# Minibinder design review: a Laribacter dehydratase

The target is the putative pterin-4-alpha-carbinolamine dehydratase from Laribacter.

Target sequence: MNPLVHQHCQTSAPPLTAADIHTLSLLVPAWKTDTGSLVRTFDFADYAATMAFAGAISWLAVRENHHPDLGIHFNRVVVHYSTHDAGGLTRNDFVCAAKLDLLYLL

Starting binder: MTEDEILDYIDLALIHIQFQINVVIERIIARNPGNEEIRRRMERLQGEAVDATERAFEVYDEEKERLQ

Computed backbone of the complex, before any changes:
Amino acid sequence: MNPLVHQHCQTSAPPLTAADIHTLSLLVPAWKTDTGSLVRTFDFADYAATMAFAGAISWLAVRENHHPDLGIHFNRVVVHYSTHDAGGLTRNDFVCAAKLDLLYLL
Amino acid sequence: MTEDEILDYIDLALIHIQFQINVVIERIIARNPGNEEIRRRMERLQGEAVDATERAFEVYDEEKERLQ
């Protein structure tokens, strides 16, 4: 099991170094890292499953108090995590990404 | 598995249960287009499932706090 799923988002997480981003990215290999964001597309068979997963994302965002940007389409959700207050990626972005990966696999 | 790890798993399991319930509800609505009775019944069920999940999170949050 990915160890990030046992962690929780923390208030005022500091920005990550490039080395930390590299290491954490190995734990969420389906996510693409670019300048200051972490992005993954989740695919579904139909709109019902797509919207239900968007709902699961909403629950997680409230529970962790860390919110992604979402692109919702009829059969997929594009999820963007970043930490604007930190000016880039934090551990919180990776924790939430790992939890979404688990929610998608269950 | 530690007690703390078990509690973290339960938190995600509750979200997953909501995900699966909503898939079923939305598929029932989609398979019955224009049926306002089915839509209203499914929306009521969805609301009840949300309420139950929120109560379960309250219990979970109390257990996490107690263990600290």

All structures and outcomes here are computed predictions, untested by experiment.

## The surface around target Trp59

The first variant combines I15A and F57Q. Binder Ile15, on helix 1, packs against target Ala56, Trp59, Leu60 and Leu103, while Phe57, on helix 2, covers target Trp59 and Arg63. Predicted binding is reduced, and the starting design remains the baseline. No reliable pose emerges, perhaps because both substitutions remove hydrophobic surface.

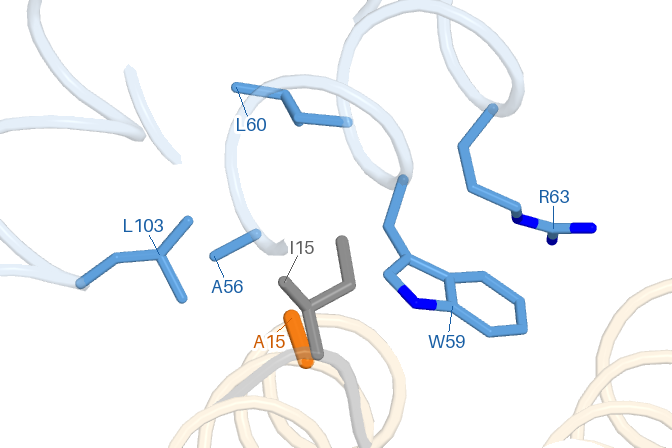
I15A overlaid on the baseline pose, with the old side chain gray, the new one orange, and target Ala56, Trp59, Leu60, Arg63 and Leu103 blue. Here and below, any dashes link polar atoms that lie close in one sampled model; only those that persist from model to model count as bonds in the text.

E54M and F57T replace two binder residues that rest on target Trp59. Predicted binding is weaker, so neither is kept. The binder's placement is uncertain; threonine may be too short to replace the phenyl ring.

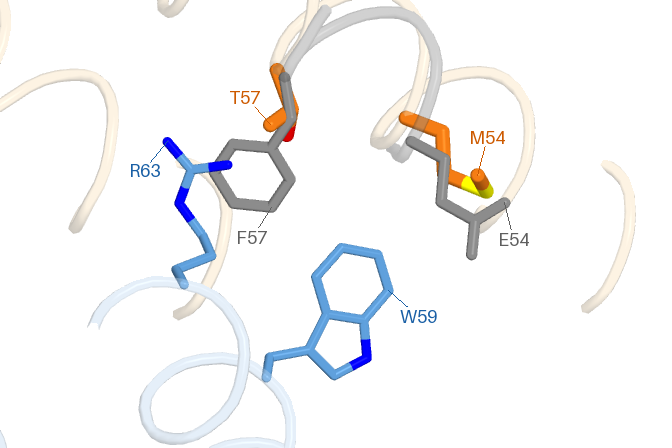
E54M and F57T beside target Trp59 and Arg63.

## The rim: target Ala48, Leu106 and His8

E26S shortens a binder side chain lying against target Ala48, and Y60V replaces one that grazes target His8 and Arg63. Predicted binding is greatly improved, making this variant the baseline. Ser26 still meets Ala48, and Val60 brushes only Arg63. Binder Asp11 loses a like-charge pairing with target Glu64, though binder Lys64 gains one with target Arg63. Removing a carboxylate from a nonpolar patch may help, but neither substitution is tested alone.

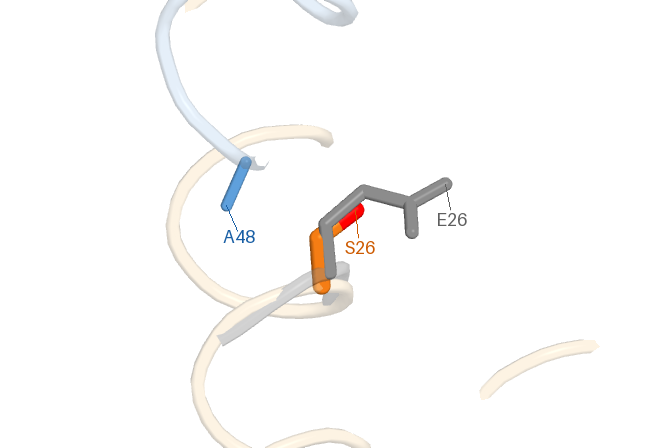
E26S next to target Ala48.

Next come H16I and K64V. Binder His16 hydrogen-bonds to the backbone of target Leu103 and leans on Leu106, while binder Lys64 sits near the similarly charged target Arg63. The pair is predicted to destabilize the complex severely and is dropped. There is no dependable pose, but isoleucine's side chain cannot hydrogen-bond, a loss that may outweigh any relief of repulsion.

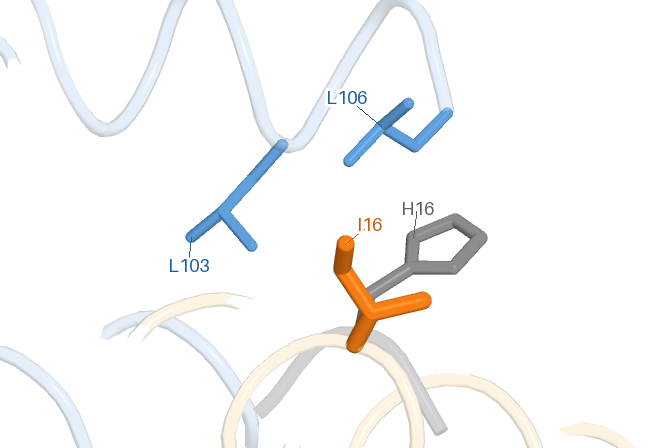
H16I with target Leu103 and Leu106.

S26E returns glutamate to the binder position touching target Ala48, while D61Y replaces an aspartate salt-bridged to target Arg63. Predicted binding is much weaker, and the baseline stands. The variant cannot be placed with confidence; the restored charge, the missing salt bridge or both could be responsible.

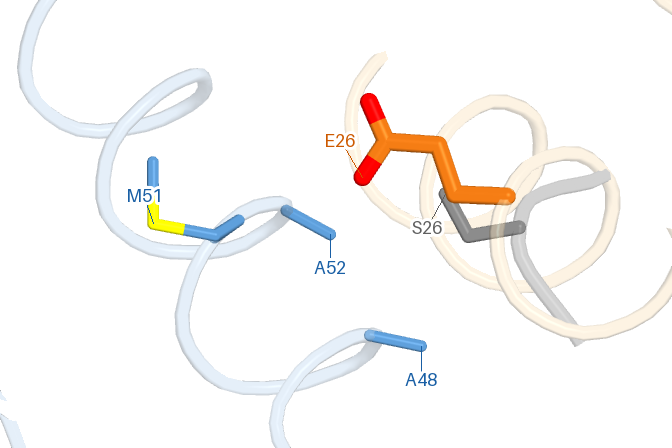
S26E overlaid on the baseline pose, near target Ala48, Met51 and Ala52.

D8N and H16L alter two hydrogen-bonding binder residues: Asp8 pairs with target His8, and His16 with the backbone of target Leu103. Predicted binding is sharply reduced, so both substitutions are discarded. No clear binding mode appears. Leucine, like isoleucine, lacks histidine's polar groups, and neutral asparagine may be a poorer partner for His8.

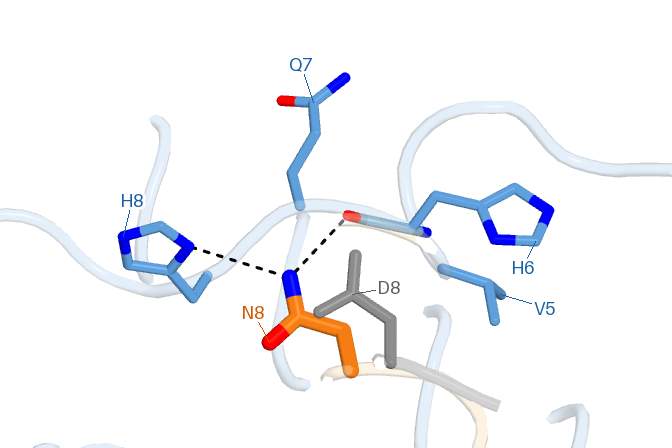
D8N beside target Val5, His6, Gln7 and His8.

R27Y replaces the binder arginine that forms a salt bridge with target Asp46, and E54I replaces the glutamate on target Trp59. This variant has weaker predicted binding and is set aside. Ile54 stays on Trp59, but Tyr27 finds no lasting partner, and binder Val23 leaves target Ala49. The lost bridge plausibly outweighs new hydrogen bonds from binder His16 to the target Leu106 backbone and from binder Lys64 to target His8.

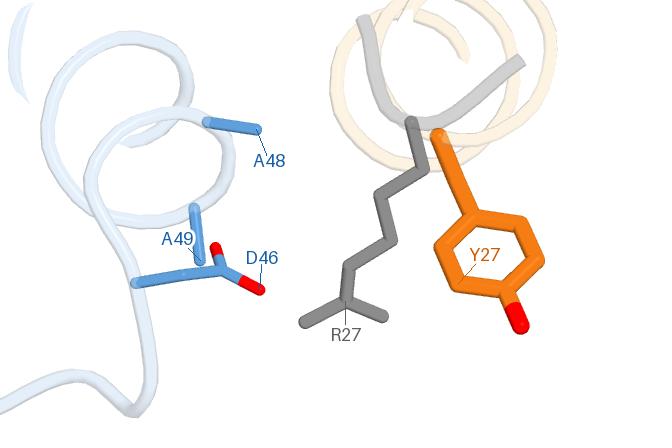
R27Y with target Asp46, Ala48 and Ala49.

## The central helix: target Ala52 to Arg63

F19L and F57W exchange two binder phenylalanines, the first against target Ala52, Phe53 and Ala56, the second against target Trp59 and Arg63. Predicted binding is far weaker, and neither is retained. Without a trustworthy pose the cause is open: leucine may underfill its site, or tryptophan may crowd its neighbors.

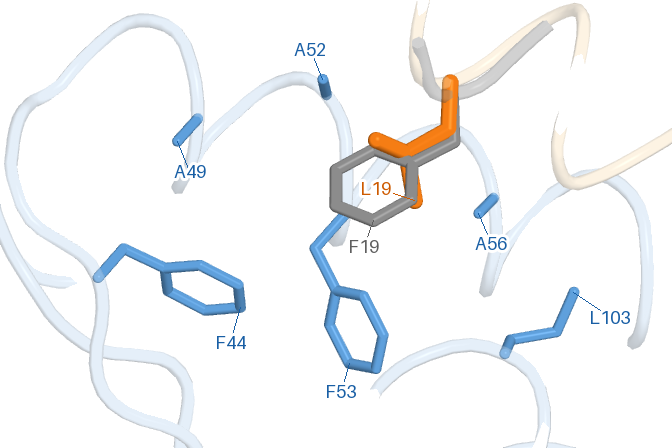
F19L among target Phe44, Ala49, Ala52, Phe53, Ala56 and Leu103.

T53V removes the hydroxyl from a binder threonine touching target Trp59, and D61W replaces a salt-bridge partner of target Arg63. Together they are predicted to destabilize the complex strongly, so the baseline is kept. The pose is unresolved. Both variants with an aromatic residue at binder position 61 fare badly, suggesting that the aspartate matters, though each carries another substitution.

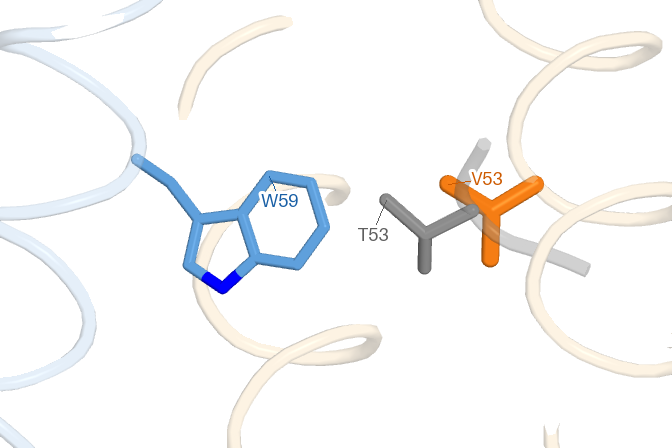
T53V against target Trp59.

V50A and E54L change two helix 2 residues that both contact target Trp59. Predicted binding is improved, and the pair joins the baseline. Ala50 and Leu54 both keep that contact. Leucine probably suits the indole ring better than a charged glutamate does, although the smaller alanine may also contribute.

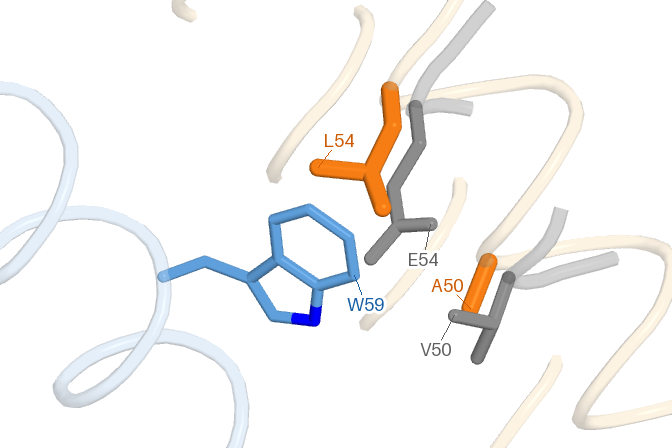
V50A and E54L around target Trp59.

## The target's terminal segments

A13L alone enlarges a binder alanine that has no consistent contact with the target. Predicted binding is stronger, and the substitution is carried forward. Leu13 only skims target Leu106, and a backbone hydrogen bond appears between binder Glu5 and target His6. With so little direct contact, the benefit may come from a subtle shift in how helix 1 sits.

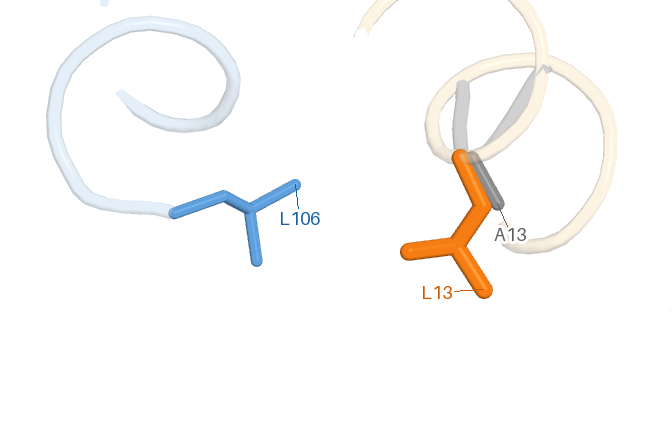
A13L near target Leu106.

D8T and H16L revisit the binder's hydrogen bonds to target His8 and the target Leu103 backbone. Predicted binding is greatly reduced, and the variant is dropped. Thr8 preserves the aspartate's contacts, whereas Leu16 still touches target Leu106 but loses the hydrogen bond. Binder Glu5 also loses its bond to target His6, and binder Tyr9 parts from target Leu102. His16 is the likelier key, since every variant replacing it suffers heavily, though none isolates it.

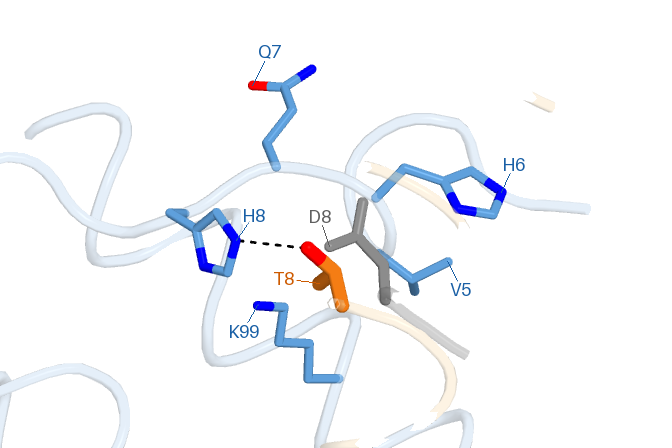
D8T with target Val5, His6, Gln7, His8 and Lys99.

Y9R replaces the binder tyrosine lying across target Met1 and Leu102. This single substitution is predicted to destabilize the complex and is not adopted. Arg9 scarcely reaches either residue, and the bond between binder Glu5 and target His6 disappears. An aromatic ring likely covers these nonpolar side chains better than a flexible, charged one.

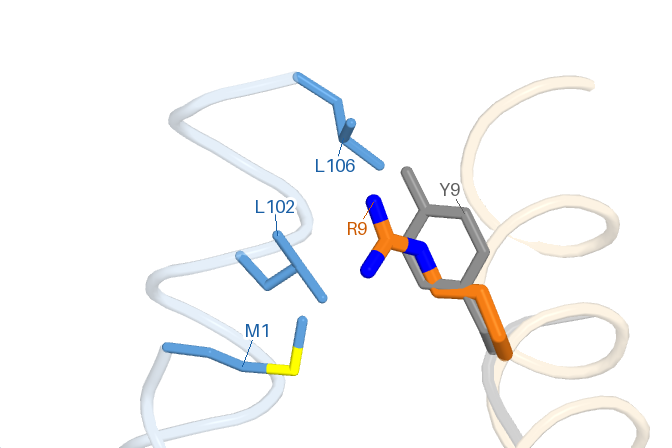
Y9R beside target Met1, Leu102 and Leu106.

## The flanks of the hydrophobic core

S26L enlarges the binder serine at target Ala48, while F57M replaces the ring on target Trp59 and Arg63. The variant is predicted to stabilize the complex and becomes the baseline. Leu26 reaches target Met51 and Ala52 as well as Ala48, and Met57 keeps the ring's partners. Broader nonpolar packing at position 26 is a plausible reason, although the two effects are not separated.

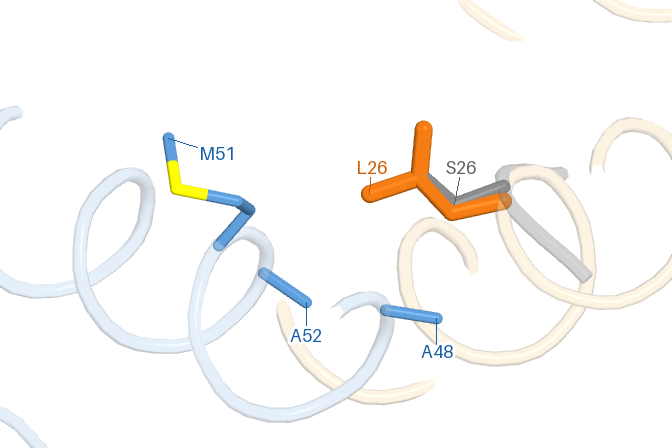
S26L against target Ala48, Met51 and Ala52.

D11P and L12D change neighbors on binder helix 1: Asp11 forms a salt bridge with target Arg63, and Leu12 lies along target Lys99. Predicted binding is much weaker, leaving the baseline in place. No convincing pose is found. Proline may distort the helix while removing the bridge, and aspartate probably cannot replace leucine's packing, despite the nearby positive charge.

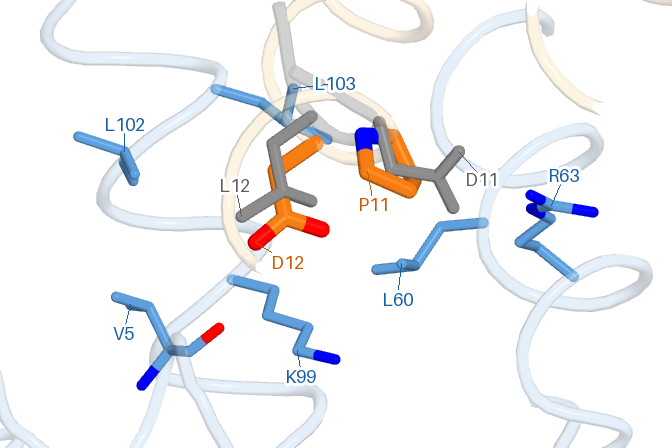
D11P and L12D overlaid on the baseline pose, with target Val5, Leu60, Arg63, Lys99, Leu102 and Leu103.

Q18D and M57F alter two binder residues on target Trp59, with Met57 also touching target Arg63. Predicted binding is essentially unchanged, so the baseline stays. Asp18 adds a hydrogen bond to Trp59 and Phe57 keeps both partners, but binder Ala50 loses contact with Trp59. Gain and loss may cancel.

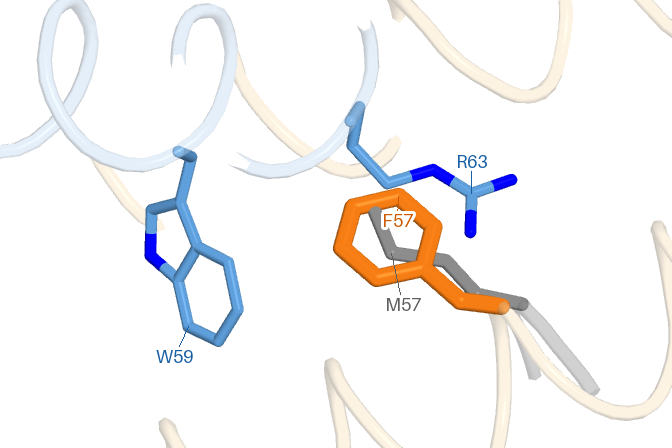
M57F beside target Trp59 and Arg63.

## The whole interface

The best design overall differs from the start by A13L, E26L, V50A, E54L, F57M and Y60V. Its predicted binding is far stronger, and its interface is modelled with confidence.

Final binder: MTEDEILDYIDLLLIHIQFQINVVILRIIARNPGNEEIRRRMERLQGEAADATLRAMEVVDEEKERLQ

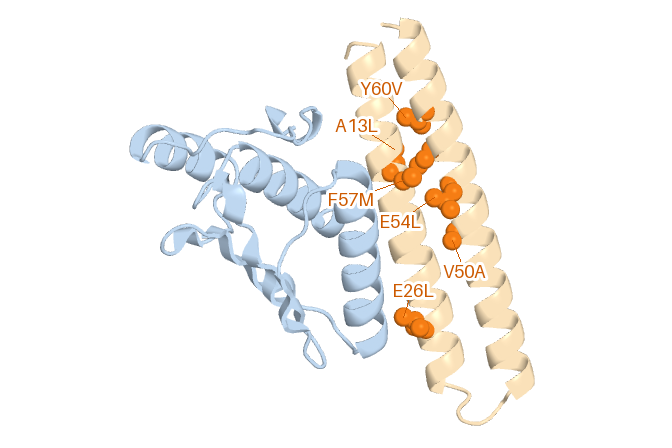
The final complex, with the target pale blue, the binder pale orange and side chains that differ from the start as orange spheres.

The predictions favor a hydrophobic core, with binder Ile15 and Phe19 against the target's central helix and binder Leu54 and either methionine or phenylalanine at 57 covering target Trp59. Around it, they favor leucine at binder position 26 for the target Ala48 patch, and leucine at 12 along target Lys99. Tyrosine at 9 and leucine at 13 have the most direct support, since other preferences rest on paired substitutions.

The predictions also favor keeping specific polar anchors: binder His16 at the target Leu103 backbone, a hydrogen-bonding residue at 8 for target His8, Arg27 opposite target Asp46, and Asp11 and Asp61 around target Arg63. In the binder, they argue against acidic residues at 12 or 26, markedly smaller side chains at 15, 19 or 57, proline within helix 1, and trading the polar anchors for hydrophobic bulk.